Antibody Fv variants against a putative ester cyclase

The site on this putative ester cyclase from the Terrabacteria group posed a mixed chemical problem. It consisted largely of loops, where exposed backbone and charged side chains lay beside nonpolar ones, so a binder had to cover greasy surface without leaving polar groups stranded.

Target sequence: MSEELKAAAARMPTEVFNQGRLEVIDEVVHPDFVDHGTPWEGISNDREGLKAMVGAIRRAFPDLENTVNHVVAEGDLVAQHVTTRGTMLGELAGMPPTGKQATWDAMHLVRFRDGQIAEHWVVVDQLGMFQQLGFVQMSGQPQPA

Starting Fv, heavy chain (HC) and light chain (LC): VH: QVQLQESGPGLVKPSETLSLTCTVSGFSITFFALHWVRQAPGKGLEWLGVINPGGNTFYNTPFTSRLTISVDTSKNQFSLKLSSVTAADTAVYYCARRHVFLEEHWGQGTLVTVSS VL: EIVLTQSPDFQSVTPKEKVTITCRASQSVSDELHWYQQKPDQSPKLLIKHASELESGIPSRFSGSGSGTDFTLTINSLEAEDAATYYCQQSFGEDWTFGQGTKLEIK

A model of the two together, with the target as the first chain:
């Protein structure tokens, strides 16, 4: 059971994100899906919002590559440690592409119901990502160029 | 309710600096990319540039030597300065908020005339 | 610089007819092509984003298609209020550009 849930969860970072197969969301994500954590305001917390978020990220990083480092399961919960690499070659959050590469980590937690992902939580190293892309300066650090 | 409003002098002399401010309400500029676009009378739209609250700017290449966009988060404002203006810089200037998921909003525009 | 060329520059159209406006990019912009409507003395209004995604609050008679270099805005069953100038805009390059515009008038 836990190996089946781990395999289903892994389709999101690999088939959906890496390959752009958005139809997989309809297969592995529950119709009543609720996303408890998104990085952007204004996105709906359902399956359609998930598709929109994947689209936005893939447009910004068309060479996006997720690597699933660690996967743990307990009951109906699966957690994934994912490292993402990409080059900003498209618009992100209303900003033109920078051509810069970034690598960042995230921790994803999903709860399954009826063999499908019904809930999602995430923590993303968004500050690290934005620093590498040139969008954020940390206090006391030099600004690029 | 989201609003953007351009303000500044409607007349600027050649060789001087055009200076405009966009005052926003209904949202915090700390989460958005903020753009300037202009339109010469009877002509099309021309993108000038963008700023985020971190101060990262992207300027349309023809303007890189003359254009400065800056933000004042304490006043919820951002601004445009265009130096060494000519009659070719006569246009309606728009500020805009662009976001990946939220509705895009534009100011009403303000006409700036460059004339002796 | 990515140049966007619209066709036609101007069209006089009859209400309830189908209208097609094209936008050709000088190089691929993937799906990062957007359509705006501008009525006289008004600011531009986003209609279509990412080639085919209808913006919230925009009537379903508007649609967009295309990818790469060739894009189309379609207005099915034109209404009088659709008389405006239409612009395509790309966000793929570091310098964002607009097409030259297409003015639609009602016969």
């Amino acid at each position: 059971m836990s190996e089946e849930l781990k395999a289903a969860a892994a389709r999101m970072p690999t088939e959906v994100f890496n390959q752009g197969r958005l139809e997989v969301i309809d297969e592995v994500v529950h119709p009543d899906f609720v996303d408890h954590g998104t990085p952007w305001e204004g996105i709906s917390n359902d399956r359609e919002g998930l598709k929109a978020m994947v689209g936005a990220i893939r447009r910004a990083f068309p060479d996006l590559e997720n690597t699933v480092n660690h996967v743990v399961a307990e009951g109906d919960l699966v957690a994934q440690h994912v490292t993402t690499r990409g080059t900003m070659l498209g618009e992100l959050a209303g900003m033109p592409p920078t051509g810069k590469q970034a690598t960042w980590d995230a921790m994803h937690l999903v709860r399954f119901r009826d063999g499908q992902i019904a809930e999602h939580w995430v923590v993303v190293d968004q500050l690290g990502m934005f620093q590498q892309l040139g969008f954020v300066q940390m206090s006391g650090q030099p600004q690029p160029a | 309710q989201v609003q953007l409003q351009e303000s500044g002098p409607g007349l600027v002399k050649p060789s001087e600096t055009l200076s405009l401010t966009c005052t926003v309400s209904g949202f915090s500029i700390t989460f958005f990319a903020l753009h300037w676009v202009r339109q010469a009378p009877g002509k099309g739209l021309e993108w000038l540039g963008v700023i985020n609250p971190g101060g990262n700017t992207f300027y349309n290449t023809p303007f890189t030597s003359r254009l400065t966009i800056s933000v004042d988060t304490s006043k919820n404002q951002f601004s445009l300065k265009l130096s060494s203006v000519t009659a070719a810089d006569t246009a309606v200037y728009y500020c805009a908020r662009r976001h990946v998921f939220l509705e895009e909003h534009w100011g009403q525009g303000t006409l700036v005339t460059v004339s002796s | 610089e990515i140049v966007l060329t619209q066709s036609p520059d101007f069209q006089s159209v009859t209400p309830k007819e189908k209208v097609t406006i094209t936008c050709r990019a000088s190089q691929s912009v993937s799906d990062e092509l957007h359509w705006y409507q501008q009525k006289p003395d008004q600011s531009p209004k986003l209609l279509i984003k990412h080639a085919s995604e209808l913006e919230s609050g925009i009537p379903s008679r508007f649609s967009g298609s295309g990818s790469g270099t060739d894009f189309t805005l379609t207005i099915n069953s034109l209404e009088a209020e659709d008389a405006a100038t239409y612009y395509c805009q790309q966000s793929f390059g570091e310098d964002w550009t607009f097409g030259q515009g297409t003015k639609l008038e009602i016969k």

Residues were numbered sequentially along each chain. All structures were models, and all effects on binding were computed from them rather than measured. Each step mutated the parent, meaning the best design up to that point.

The first step made HC p.Asn52Leu in CDR-H2, where the asparagine rested against target Met95. The variant's predicted binding underperformed the parent's. The leucine could not be placed reliably; a small polar side chain may have suited this spot despite its nonpolar neighbour.

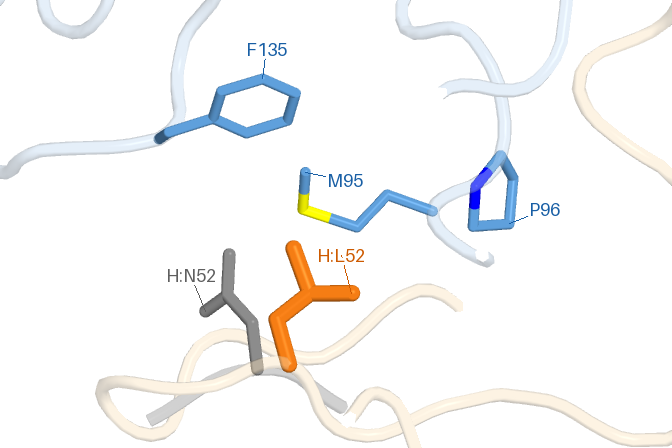
HC p.Asn52Leu near target Met95, Pro96 and Phe135, with the old side chain gray, the new one orange and target residues blue. These views use one predicted model apiece and draw its polar contacts as dashes; the text follows the consensus of the predictions, so the two can differ.

HC p.Leu102Gln replaced a CDR-H3 leucine lying against target Glu41 and Gly42. The computed change in binding was negligible, and the parent was kept. Glutamine preserved the packing and added a hydrogen bond to target Glu41, which perhaps only repaid the cost of taking the amide out of water.

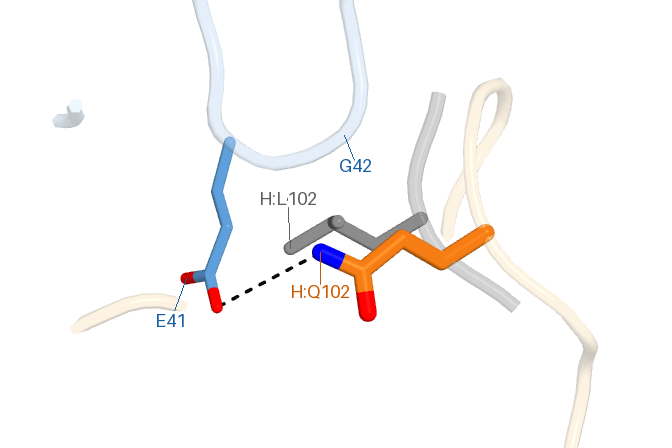
HC p.Leu102Gln beside target Glu41 and Gly42.

HC p.Phe58Tyr added a hydroxyl to a CDR-H2 ring that contacted target Thr98. Following this mutation, the target was expected to be bound about as well as by the parent, which was retained. Tyrosine made the same contact, suggesting that the hydroxyl contributed little.

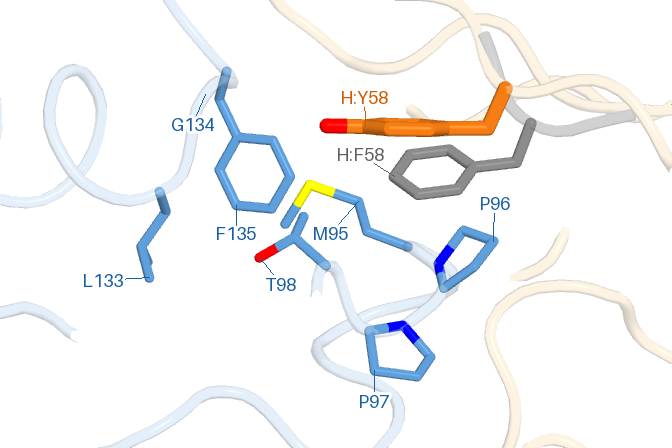
HC p.Phe58Tyr near target Met95, Thr98 and Phe135.

LC p.Ser91Lys and LC p.Glu94Tyr came together in CDR-L3. The serine hydrogen-bonded to target Glu91, while the glutamate only grazed target Pro96, Pro97 and Thr98. The variant's modelled binding fell far below the parent's. Its geometry was uncertain; lysine may have been too long despite its complementary charge, but neither mutation was tested alone.

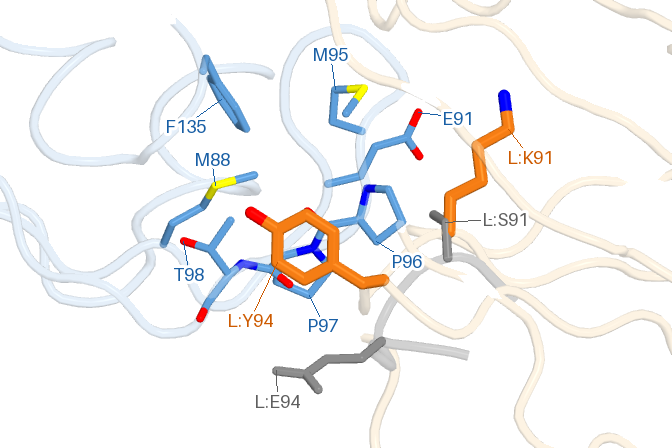
LC p.Ser91Lys and LC p.Glu94Tyr, laid onto the parent's pose, near target Glu91, Pro96 and Thr98.

The next step paired LC p.Asp31Tyr with LC p.Ser91Thr. The CDR-L1 aspartate formed a salt bridge with target Arg59, and the serine both touched and hydrogen-bonded to target Glu91. The predicted change in binding was a large decrease. No dependable contacts emerged, so a lost charge pair and crowding by threonine's methyl group both remained possible causes.

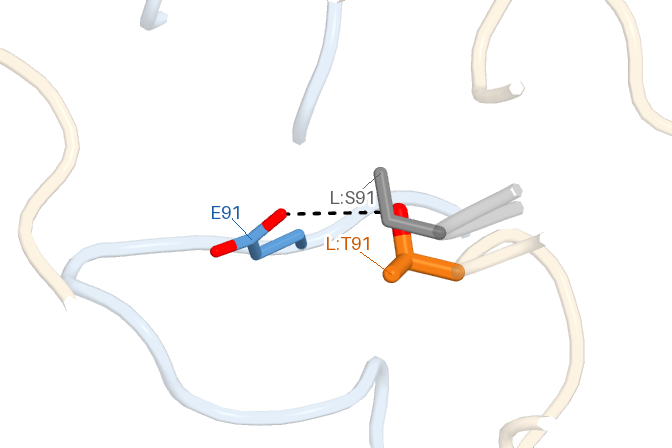
LC p.Ser91Thr beside target Glu91.

LC p.Asp31Glu lengthened the same acidic partner of target Arg59 by a methylene group. After this mutation, the target was predicted to be bound less well than by the parent. The glutamate's position was unresolved, but since the charge was conserved, the salt bridge probably depended on reach as well.

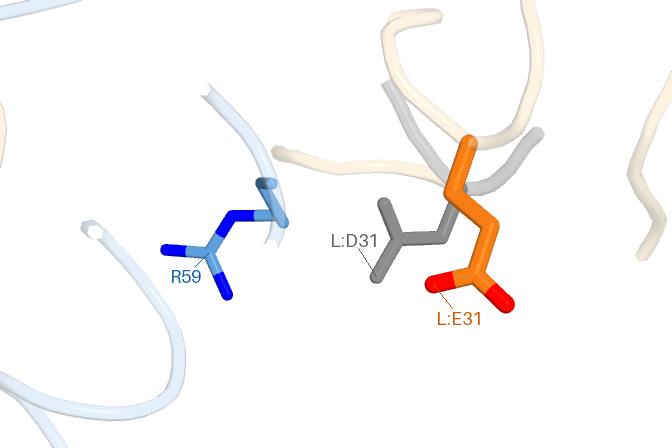
LC p.Asp31Glu beside target Arg59.

HC p.Leu102Asp changed the leucine that covered target Glu41 and Gly42. The variant's computed binding trailed the parent's. The model did not settle on a placement. Because neutral glutamine had been tolerated, repulsion from target Glu41 or the shorter side chain was a likelier cause than polarity itself.

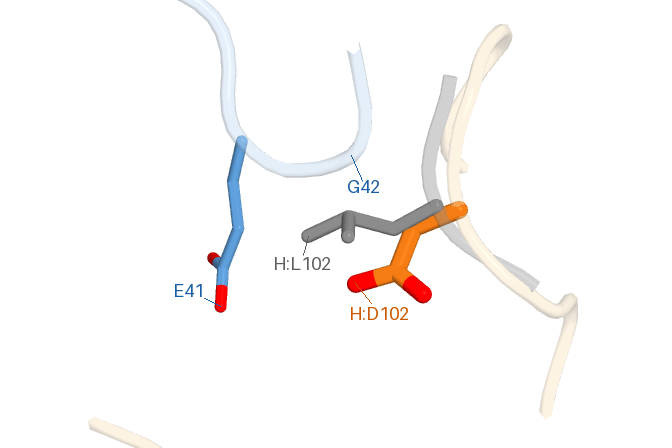
HC p.Leu102Asp beside target Glu41 and Gly42.

HC p.Asn52Tyr put an aromatic ring in place of the asparagine next to target Met95. Predicted binding showed a steep decrease. New contacts could not be assigned, but together with the leucine result this suggested a confined position where added bulk was increasingly costly.

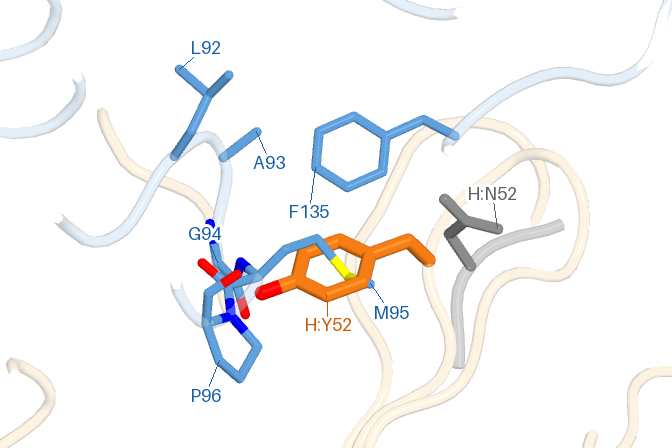
HC p.Asn52Tyr, laid onto the parent's pose, near target Gly94, Met95 and Phe135.

HC p.Arg98Lys was combined with LC p.Gly93Asn. The CDR-H3 arginine formed a salt bridge with target Glu91 and lay against target Gly94, while the CDR-L3 glycine just brushed target Pro97. With both mutations, the target was expected to be bound far worse than by the parent. The arrangement was poorly defined. Lysine may have missed the geometry of arginine's broad guanidinium group, or the LC loop may have needed glycine's flexibility.

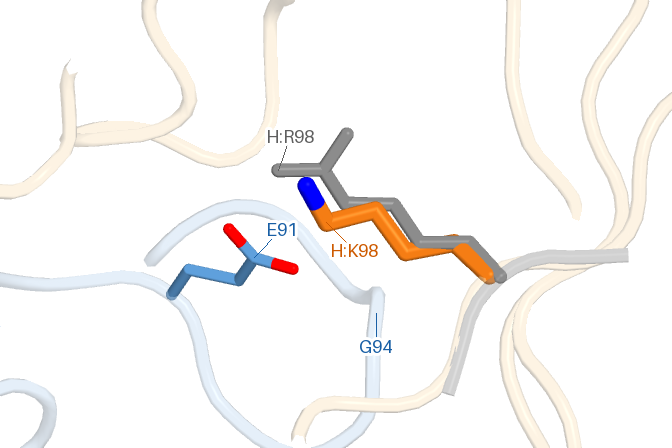
HC p.Arg98Lys, laid onto the parent's pose, near target Glu91 and Gly94.

HC p.Gly54Phe added a side chain to a CDR-H2 position that scarcely reached target Phe135 and Gln137. The variant's predicted binding outperformed the parent's, and it became the new parent. The ring settled against target Phe130 and Val136, probably burying nonpolar surface that glycine had left open. Elsewhere, LC Phe92 came into contact with target Leu89.

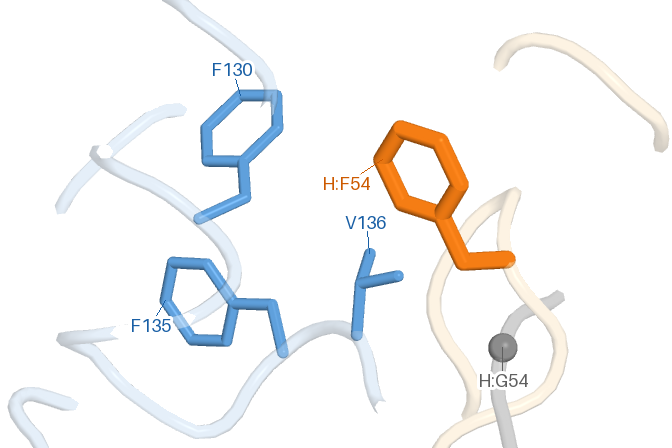
HC p.Gly54Phe near target Phe130, Phe135 and Val136.

HC p.Asn56Thr was made together with LC p.Trp96Arg. The CDR-H2 asparagine touched target Phe135 and hydrogen-bonded to its backbone, and the CDR-L3 tryptophan spanned target Glu91, Gly94, Met95 and Pro96. The computed effect on binding was a large decrease. Neither new residue had a reliable position. Exchanging a broad ring for a flexible cation plausibly cost packing, although this step could not separate the mutations.

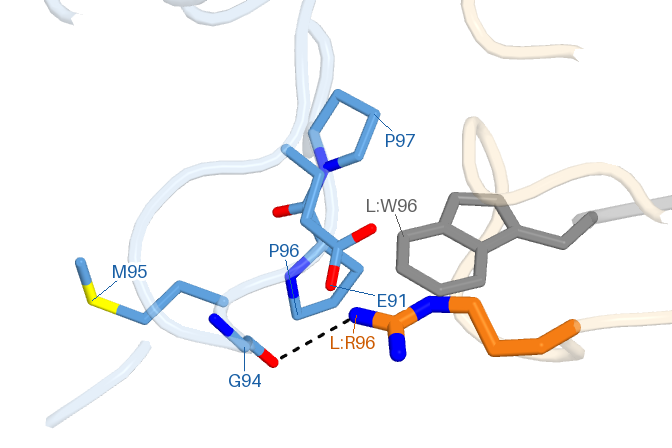
LC p.Trp96Arg near target Glu91, Gly94, Met95 and Pro96.

HC p.Asn56Thr was then made alone, again replacing the asparagine at target Phe135. Following this mutation, the target was predicted to be bound about as well as by the parent, which stayed in place. Threonine kept both the backbone hydrogen bond and the packing, pointing to LC p.Trp96Arg as the likely source of the preceding loss.

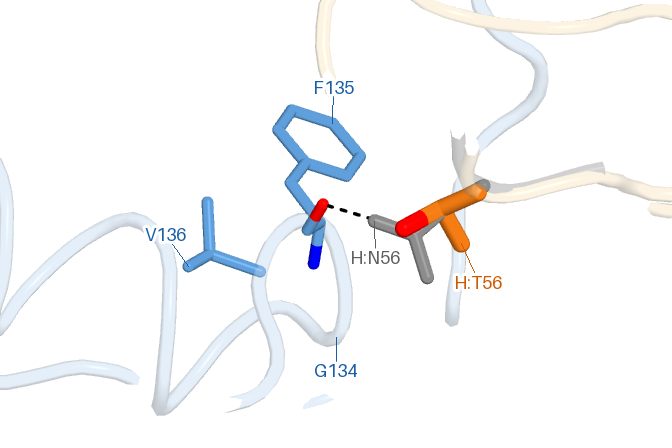
HC p.Asn56Thr near target Gly134, Phe135 and Val136.

LC p.Phe92Gly removed the CDR-L3 ring that leaned on target Leu89. The variant's modelled binding surpassed the parent's, and the mutation was carried forward alongside HC p.Gly54Phe. Glycine made only glancing contact with target Leu89 and Pro97, so the contacts did not explain the gain. A more flexible loop was one possibility.

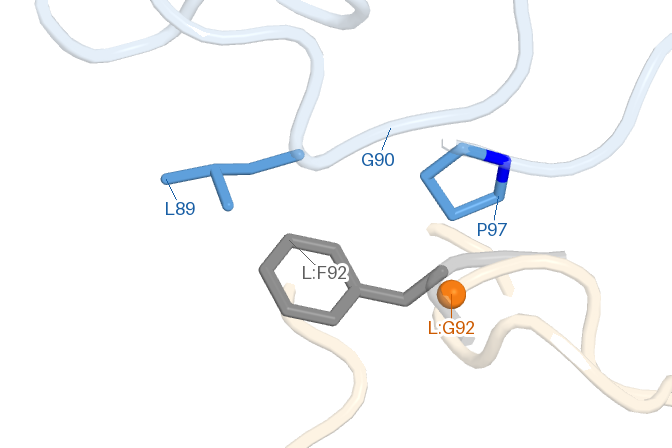
LC p.Phe92Gly near target Leu89, Gly90 and Pro97.

HC p.His35Gln and HC p.Arg98Tyr followed as a pair. The CDR-H1 histidine hydrogen-bonded to the backbone of target Gly94; the arginine touched that residue and formed a salt bridge with target Glu91. The predicted change in binding was a sharp drop. The new contacts were uncertain. Tyrosine could not supply the charge pair and glutamine may have missed the backbone, but their separate effects were unknown.

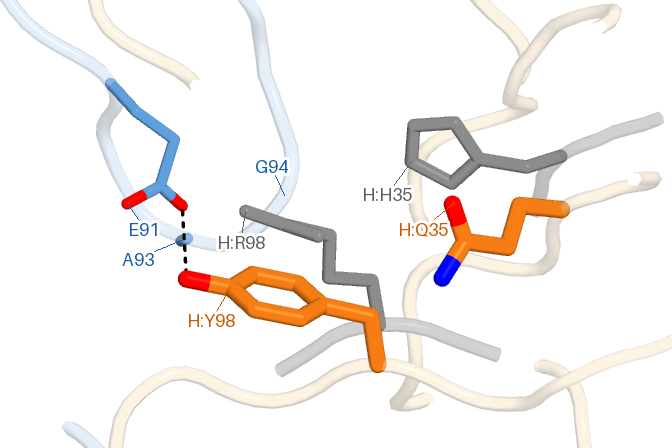
HC p.His35Gln and HC p.Arg98Tyr near target Glu91, Ala93 and Gly94.

HC p.Asn52Phe and HC p.Asn56Ile made both CDR-H2 positions nonpolar. In the parent, HC Asn52 contacted target Met95 and hydrogen-bonded to the backbone of target Phe135, while HC Asn56 bonded to the backbone of target Gly134 and Phe135. Afterwards, the target was expected to be bound much worse than by the parent. No trustworthy pose resulted. Neither replacement could form side-chain hydrogen bonds, and phenylalanine may have been too bulky, as inferred for tyrosine.

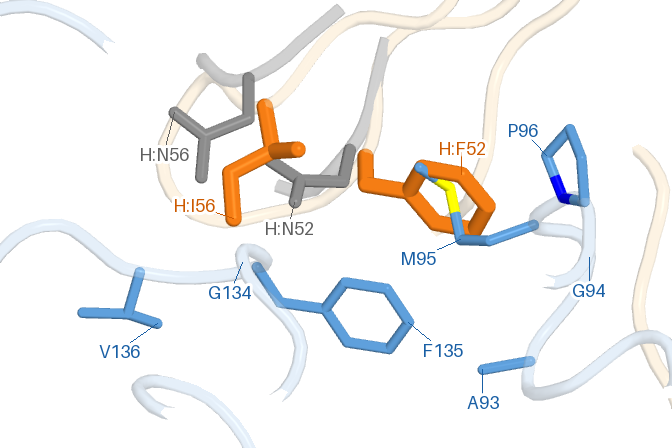
HC p.Asn52Phe and HC p.Asn56Ile, laid onto the parent's pose, near target Met95, Gly134 and Phe135.

HC p.Phe31Lys was paired with HC p.Val100Glu. The CDR-H1 phenylalanine had no persistent contact with the target, and the CDR-H3 valine sat against target Trp40. The variant's predicted binding far outperformed the parent's, and both mutations were kept. The glutamate hydrogen-bonded to the backbone of target Ala93, while the lysine merely skimmed target Glu41. New packing appeared between HC Phe32 and target Glu41, HC His99 and target Ala93, and LC Glu94 and target Thr98. HC Arg98 lost its packing against target Glu91 and Gly94 but retained its salt bridge. The backbone bond, a positive charge near target Glu41 and the wider resettling may all have helped, and neither mutation could be credited alone.

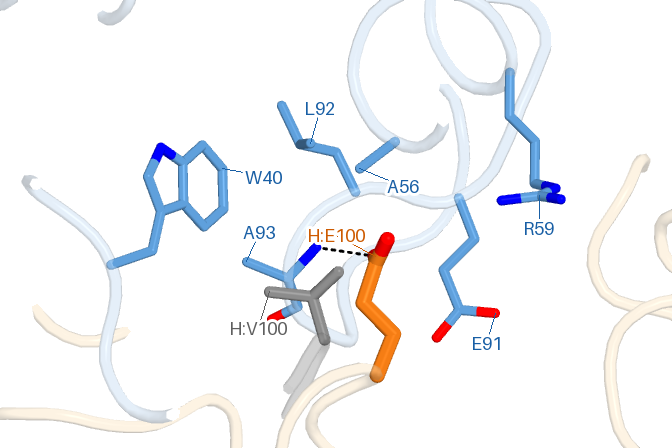
HC p.Val100Glu near target Trp40, Arg59 and Ala93.

The best design overall carried HC p.Phe31Lys, HC p.Gly54Phe, HC p.Val100Glu and LC p.Phe92Gly. Its predicted binding ranked far above that of the starting Fv, and its interface was modelled with confidence.

Best design: VH: QVQLQESGPGLVKPSETLSLTCTVSGFSITKFALHWVRQAPGKGLEWLGVINPFGNTFYNTPFTSRLTISVDTSKNQFSLKLSSVTAADTAVYYCARRHEFLEEHWGQGTLVTVSS VL: EIVLTQSPDFQSVTPKEKVTITCRASQSVSDELHWYQQKPDQSPKLLIKHASELESGIPSRFSGSGSGTDFTLTINSLEAEDAATYYCQQSGGEDWTFGQGTKLEIK

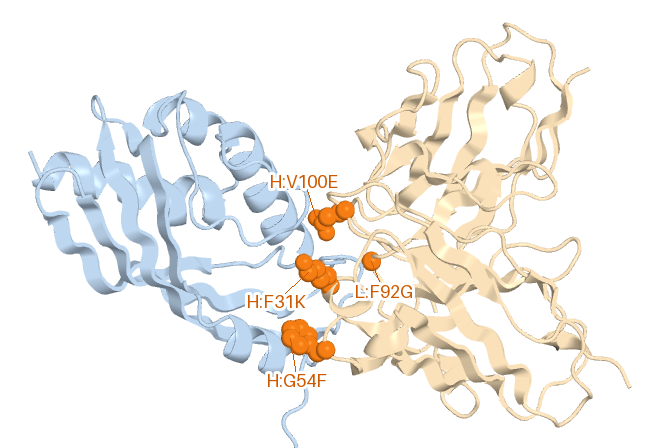
The whole complex, with the target pale blue, the binder pale orange and side chains that differ from the start as orange spheres.

Taken together, the predictions favored a binder that enclosed the target loop from Glu91 to Pro96. HC Arg98 and the small LC Ser91 engaged target Glu91, HC His35 and HC Glu100 bonded to the loop's backbone, and LC Trp96 laid a broad ring across it, although the evidence for these positions came from paired mutations. Compact polar residues suited the backbone around target Phe135: asparagine at HC position 52, and asparagine or threonine at HC position 56. The short acid LC Asp31 was the preferred partner for target Arg59 among those tried at that position.

Aromatic bulk was favored where it reached nonpolar surface, as HC Phe54 did at target Phe130 and Val136. HC Phe101 similarly covered target Trp40, Ile43 and nearby helical alanines, but was never varied. HC position 58 accepted phenylalanine or tyrosine, HC position 102 accepted leucine or glutamine, and LC position 92 did better with glycine than with phenylalanine. The predictions argued against larger hydrophobic residues at HC position 52, aspartate facing target Glu41, a longer acid at LC position 31 and, probably, arginine in place of LC Trp96.